Mutating a nanobody against a PatA-like domain

The starting design was a 113-residue nanobody, modelled with all three binding loops (the CDRs) and part of its framework against the helices, strands and loops of a PatA-like N-terminal domain-containing protein from Deferribacter.

The target sequence, which may be one domain of that protein: MVRKVEHYWKSRSYIYLLRDGEKILNATGNVISRIGDIAVRKGYITENQLRKALEIQQKAPFIRLGEILVEQGFINERQLEEIINEQIKEALQLIDNWEYCNYEEKIL

The starting nanobody: DVQLQASGGGSVQAGGSLRLSCVASQNISTNAIMGWYRQVPGSQRERVALIYGDFTLRAGSVEGRFTISRDNAKNSIYLQMNNLKPEDSAVYYCRASISRPYWGQGTQVTVSS

Modelled complex:
């Protein structure tokens, strides 16, 4: 399996999809809902728990927010997977809605 | 350029099943976002289902009834439609996109009560 990053963009909006073969590992970008916001919206964490996790991340900015949420016991690994899948769904719908966009890929 | 040919439409009674097929003129890679859309006269096309890599997505209205799938060897995607309802009647179109969309000609699905 070969990992790659797919970069889609249109004007100032951008989305990155990380793939390992046919498996899509995550989606990031400036138009995609953040992990913390989804977690609150789904009722998995409170705003206070999100604030605590963001404070921890400020002191260790190389640790992803989702990892902090799991390490703190605010969500479990299944809930994190659901949040990541929602980000992927959002990304695919946004790219599809753009119709025309720019595209690049980089093999890792 | 990708050319898409949709087929498999027809008339069926409510509760019945149909399987739509869409064949592409070029290899459908895991990099293309493929999907099915439907349209009734006077309405906008609506997304029914997408497939991209190992990920699939369906509209809420068809959850549990429709399944999208892909066969790369045949350059094809499929839509298995079960428990069809009259409100599923529409022209169904397939679409492929990486950075621009390609649309197939539609196939009519008619569900009678």
């Amino acid at each position: 399996m070969v990992r790659k990053v797919e970069h889609y963009w249109k004007s100032r909006s951008y989305i990155y999809l990380l793939r390992d073969g046919e498996k899509i590992l995550n989606a990031t970008g400036n138009v995609i809902s953040r992990i913390g916001d989804i977690a609150v919206r789904k009722g998995y964490i409170t705003e206070n728990q999100l604030r605590k996790a963001l404070e921890i991340q400020q002191k260790a900015p190389f640790i992803r927010l989702g990892e902090i949420l799991v390490e703190q016991g605010f969500i479990n690994e299944r809930q994190l997977e659901e949040i990541i899948n929602e980000q992927i769904k959002e990304a695919l719908q946004l790219i599809d809605n753009w119709e025309y966009c720019n595209y690049e890929e980089k093999i890792l | 350029d990708v050319q898409l040919q949709a087929s498999g439409g027809g008339s069926v009674q409510a509760g019945g099943s149909l399987r739509l097929s869409c064949v592409a003129s070029q290899n459908i890679s895991t990099n293309a976002i493929m999907g099915w859309y439907r349209q009734v006269p006077g309405s906008q096309r609506e997304r029914v289902a997408l497939i991209y890599g190992d990920f699939t997505l369906r509209a809420g209205s068809v959850e549990g009834r429709f399944t999208i799938s892909r066969d790369n060897a045949k350059n094809s995607i499929y839509l298995q439609m079960n428990n069809l309802k009259p409100e599923d009647s529409a022209v169904y179109y397939c679409r492929a996109s990486i950075s621009r969309p390609y649309w197939g000609q539609g196939t009519q699905v008619t569900v009678s009560s």

All structures and outcomes here were computed, and none was measured. Residues are numbered sequentially along each chain, without an antibody numbering scheme.

In CDR2, Tyr52 lay against target Leu17, Arg19, Ile24 and Leu92 and hydrogen-bonded to Glu6 and Tyr8, while binder Phe55 and Leu57 rested along a helix. Binder Tyr37, Arg47, Leu50 and Arg95 surrounded that helix's Asp96. CDR3 ran beside the target from Glu99 to Tyr103. Each mutant was made from the running best and compared with it.

Applied to the starting design, L50E was predicted to disfavor binding strongly. Leu50 in CDR2 had packed against target Asp96, and the mutant could not be placed on the target with confidence. A glutamate there would plausibly repel the aspartate and compete for the binder arginines around it.

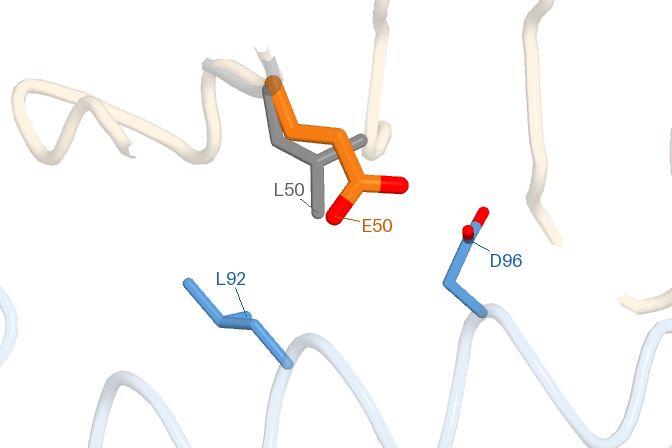
L50E laid onto the earlier design's pose near target Leu92 and Asp96, with the old side chain gray, the new one orange and target residues blue. These views use one predicted model apiece and draw its polar contacts as dashes; a bond that most other predictions lack is treated as absent in the text.

Predicted affinity following Y52E and R95Y fell sharply, again with no reliable pose. The pair removed both the ring lying against target Leu17, Ile24 and Leu92 and a salt bridge to target Asp96. Either loss could have been costly, and their effects could not be separated.

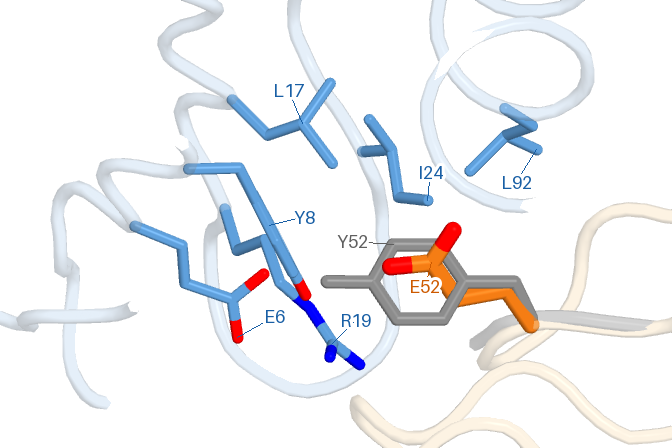
Y52E laid onto the earlier design's pose among target Glu6, Tyr8, Leu17, Arg19, Ile24 and Leu92.

With S99V and P101N in place, the binder was expected to hold the target more loosely. Binder Ser99 had paired backbone to backbone with target Cys101, and binder Pro101 had rested on target Glu99 and Tyr100. The new contacts were uncertain, but a branched valine or the loss of a rigid proline could have altered the shape of CDR3.

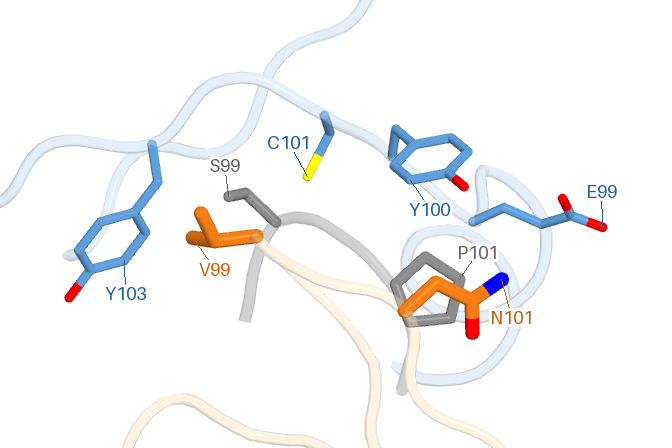
S99V and P101N beside target Glu99, Tyr100, Cys101 and Tyr103.

Together, I98M and S99R favored binding in the prediction, and this mutant became the running best. The new Arg99 kept the backbone bond to target Cys101 and took over the contact with target Tyr103 from binder Ile98, while Met98 found no consistent partner. Arginine often lies well against an aromatic ring, though neither mutation can be credited alone.

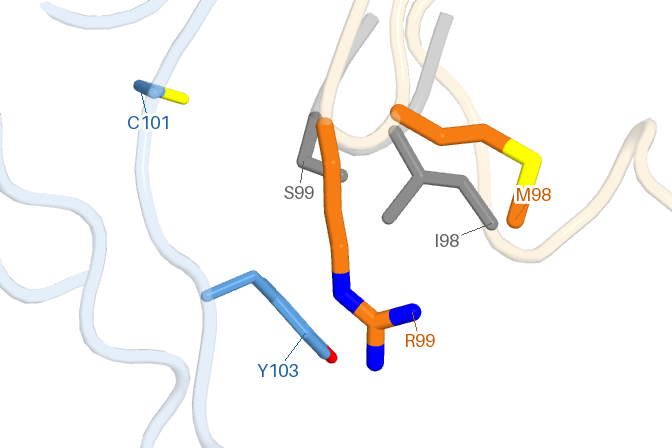
I98M and S99R beside target Cys101 and Tyr103.

Relative to the new running best, computed affinity after P101H dropped steeply. The histidine still touched target Glu99 and added hydrogen bonds to the backbone of target Asp96 and Trp98, but lost the contact with Tyr100. Those bonds apparently could not replace what proline supplied, perhaps a restraint on the loop.

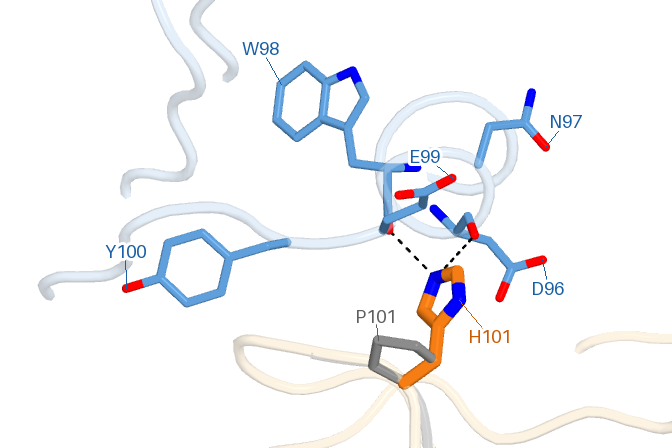
P101H with the target stretch from Asp96 to Tyr100.

Once P101I was introduced, the binder was predicted to bind far more loosely, and its position became uncertain. Isoleucine is nonpolar and might have replaced proline against target Glu99 and Tyr100. That it fared badly too suggests that the loop depended on proline's backbone geometry.

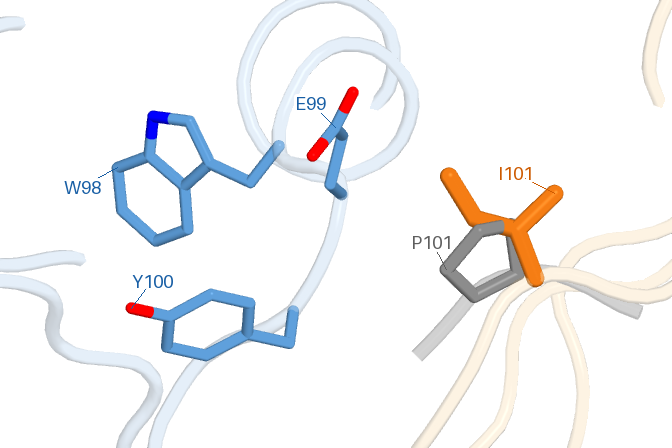
P101I near target Trp98, Glu99 and Tyr100.

The combination of F55Y and L57F weighed heavily against predicted binding. Binder Tyr55 stayed against target Ile24, Asn85 and Ile88 and gained a hydrogen bond to Asn85, and binder Phe57 still met target Gln93. Both positions, however, lost contact with target Lys89. One or both larger side chains may have fitted the helix less well.

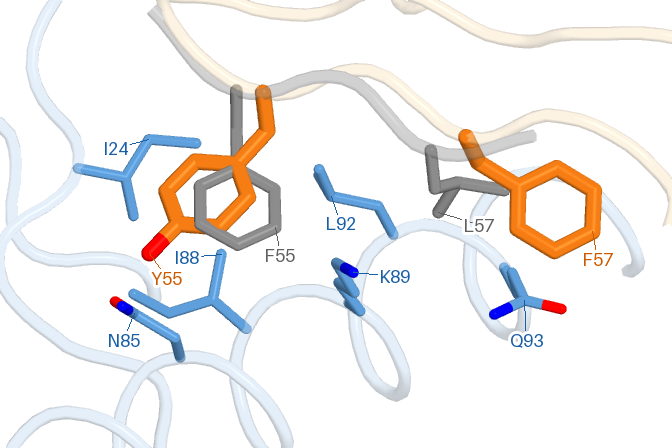
F55Y and L57F with target Ile24, Asn85, Ile88, Lys89, Leu92 and Gln93.

Modelled affinity increased with M98H, which was carried forward. Where methionine had made no lasting contact, the histidine packed against target Tyr103. A ring meeting a ring is a likely reason for the gain, which came even though binder Asp54 lost its hydrogen bond to the backbone of target Ile24.

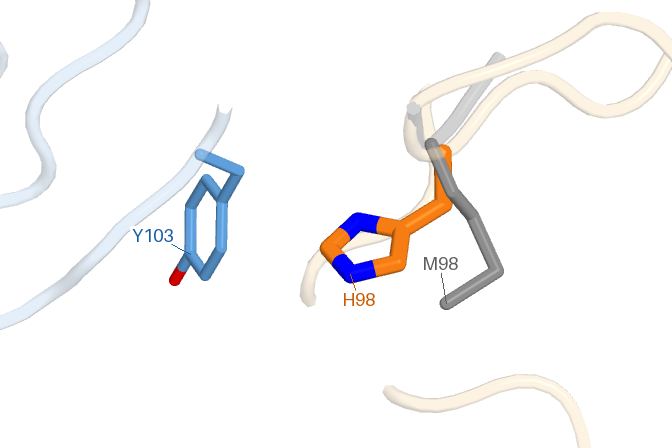
M98H beside target Tyr103.

Carrying D54N and P101I, the binder was expected to bind much more weakly. Its Asn54 preserved the backbone pairing with target Glu22 but no longer touched Lys23. In CDR3, Ile101 lacked proline's contact with target Tyr100, and Arg99 lost its backbone bond to target Cys101. Since P101I had already done badly alone, this said little about D54N.

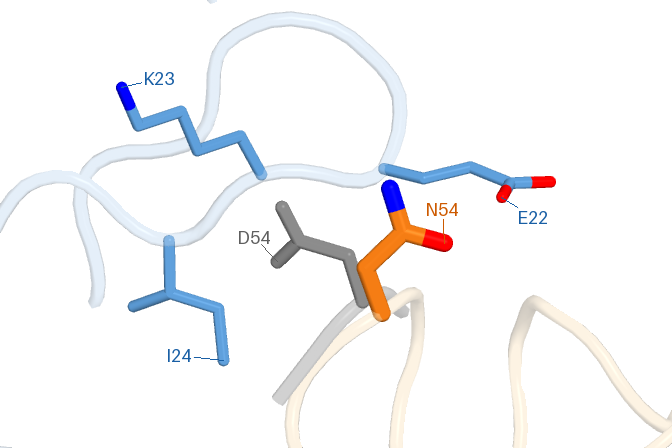
D54N beside target Glu22, Lys23 and Ile24.

Applied to the running best, N31T was computed to favor binding and was kept. By this stage Asn31 in CDR1 was hydrogen-bonding to target Lys4, Tyr103 and Glu105, whereas threonine made no regular contact. Elsewhere, binder Asp54 and Phe55 both regained contact with target Ile24, while giving up packing against target Glu22 and Leu92 respectively, and binder Thr30 lost a backbone hydrogen bond to target Arg19. These exchanges do not clearly explain the gain.

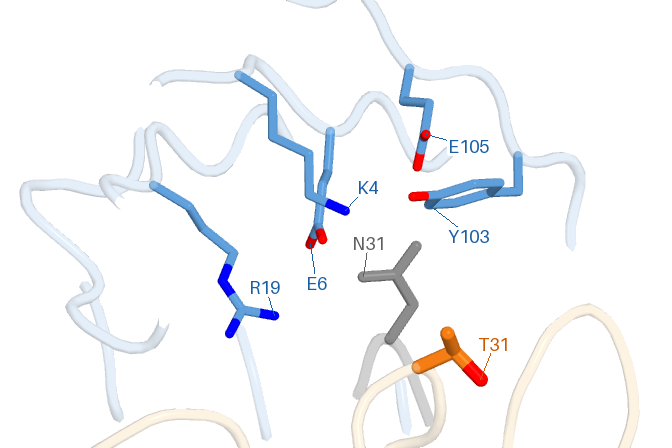
N31T with target Lys4, Glu6, Arg19, Tyr103 and Glu105.

Predicted affinity decreased following G53T and R99M. Binder Gly53 had only grazed target Arg19 and Glu22. Threonine pressed against both and bonded to the Glu22 backbone, while binder Tyr52 lost its packing against Arg19. Binder Met99 kept arginine's contacts with target Cys101 and Tyr103, without the charge. Crowding in CDR2, the lost charge or both could have been responsible.

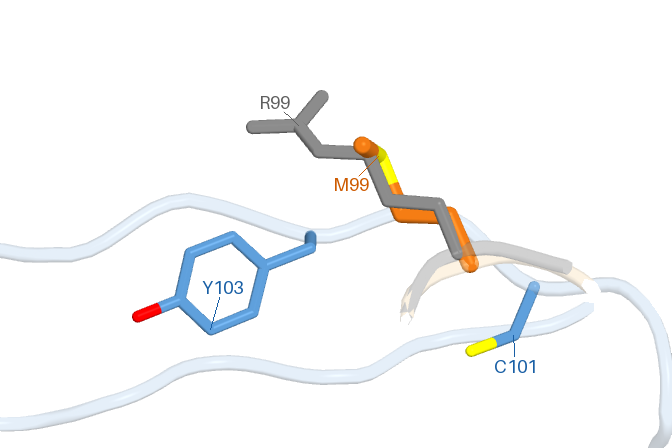
R99M beside target Cys101 and Tyr103.

With G53E and D54N, the modelled binder held the target far more loosely. Its Glu53 formed a salt bridge with target Arg19 but sat close to the like charge of target Glu22, and its Asn54 lost the hydrogen bonds that aspartate had made to the target backbone. Binder Arg70 also lost its salt bridge to Glu22, and Tyr52 again stopped packing against target Arg19, suggesting that a side chain at position 53 disturbs its neighbors.

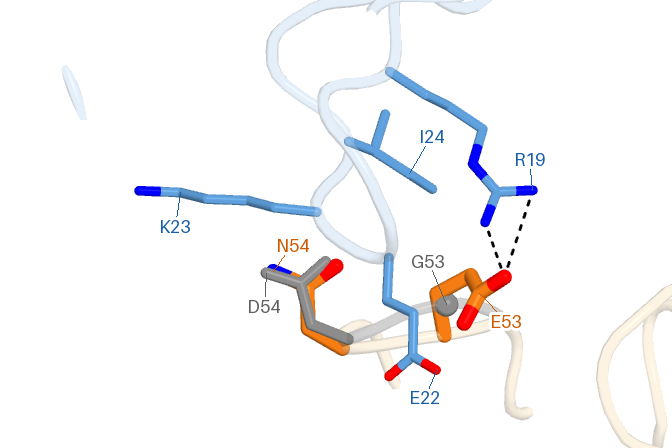
G53E and D54N among target Arg19, Glu22, Lys23 and Ile24.

Pairing L50G with R99S strongly disfavored predicted binding. Glycine gave up leucine's contact with target Asp96, and binder Ile33 shifted its packing from target Leu92 to that aspartate. Serine kept the backbone bond to target Cys101 but did not reach Tyr103. Each mutation removed side-chain packing, so both may have contributed.

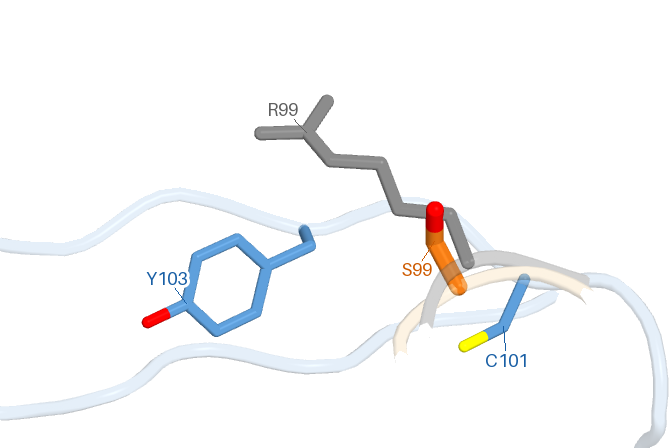
R99S beside target Cys101 and Tyr103.

Computed affinity after R100L was far below that of the running best. Both arginine and leucine lay against target Tyr100, so the contacts do not account for the drop. The positive charge may have mattered near the target's acidic Glu99.

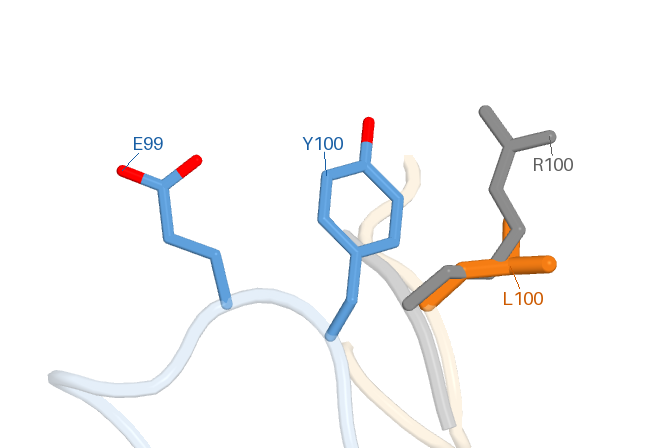
R100L near target Glu99 and Tyr100.

Once S97K was introduced, the binder was predicted to bind about as before, and the running best stayed unchanged. Serine had only brushed target Asp96, whereas lysine packed against it and hydrogen-bonded to the backbone of target Ile95 and Trp98. Meanwhile, binder Arg100 and Pro101 came away from target Tyr100, and Pro101 from target Glu99 as well. The gains and losses may have cancelled.

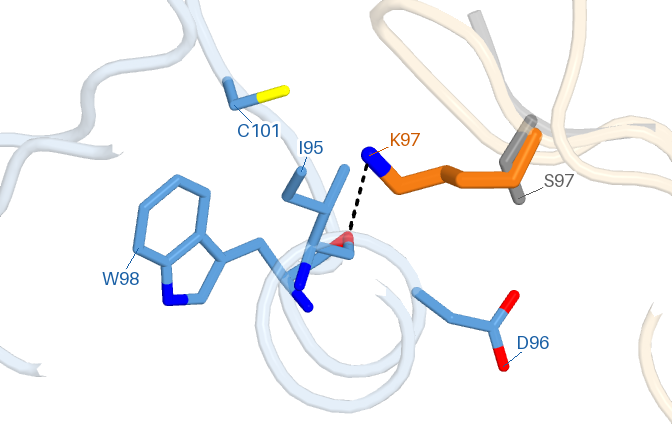
S97K with target Ile95, Asp96, Trp98 and Cys101.

Made together, L57I and S97K were predicted to favor binding, and both were kept. Binder Ile57 stayed against target Lys89 and exchanged Gln93 for the nonpolar Leu92. Binder Phe55 also moved onto Leu92, leaving target Ile24, and binder Leu50 picked up Gln93, though Asp54 lost its contacts with target Lys23 and Ile24. The lysine made the same backbone bonds as before. Because S97K alone had been neutral, L57I appears to have made the difference, by itself or in concert with the lysine.

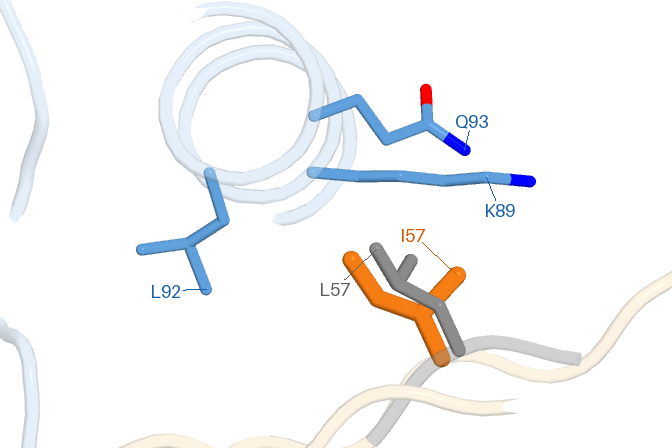
L57I beside target Lys89, Leu92 and Gln93.

That mutant was the best design overall. It differed from the start by N31T, L57I, S97K, I98H and S99R, was predicted to bind far better, and had a confidently modelled interface.

Its sequence: DVQLQASGGGSVQAGGSLRLSCVASQNISTTAIMGWYRQVPGSQRERVALIYGDFTIRAGSVEGRFTISRDNAKNSIYLQMNNLKPEDSAVYYCRAKHRRPYWGQGTQVTVSS

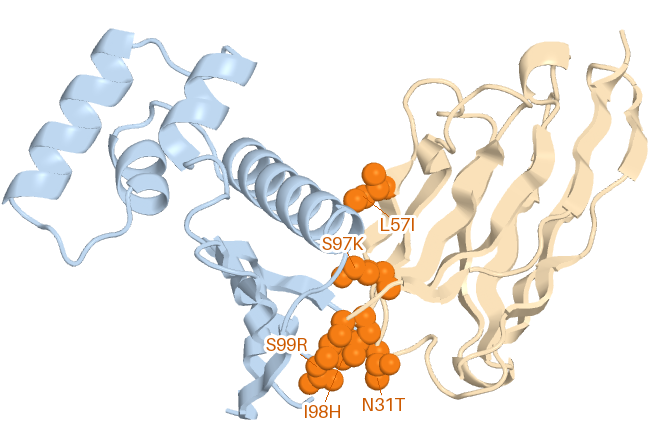
The whole final complex, with the target pale blue, the binder pale orange and side chains that differ from the start as orange spheres.

The predictions favor a binder that surrounds target Asp96 with positive charges and hydrogen-bond donors, here Tyr37, Arg47 and Arg95, with a nonpolar Leu50 alongside and room for Lys97 to reach the nearby target backbone. In CDR2, they favor tyrosine at 52 against the target's strands, glycine at 53, and Asp54 paired with the backbone of target Glu22, whose charge is met by framework Arg70. Binder Ile33, Phe55 and Ile57 supply hydrophobic cover for the helix around target Leu92.

In CDR3, the favored arrangement keeps the backbone pairing with target Cys101, sets binder His98 and Arg99 against target Tyr103, and retains Arg100 and Pro101. The proline had no target contact in the final design, which fits a role in shaping the loop. In CDR1, threonine is preferred to asparagine at 31.

The clearest things to avoid in the binder are glutamate at 50, leucine at 100 and replacing Pro101. Paired mutations also argue, less directly, against side chains at 53, larger residues at 55 and 57, and giving up Tyr52 or Arg95. An added hydrogen bond or salt bridge was a poor guide by itself, since several mutants gained one and were still predicted to bind more weakly.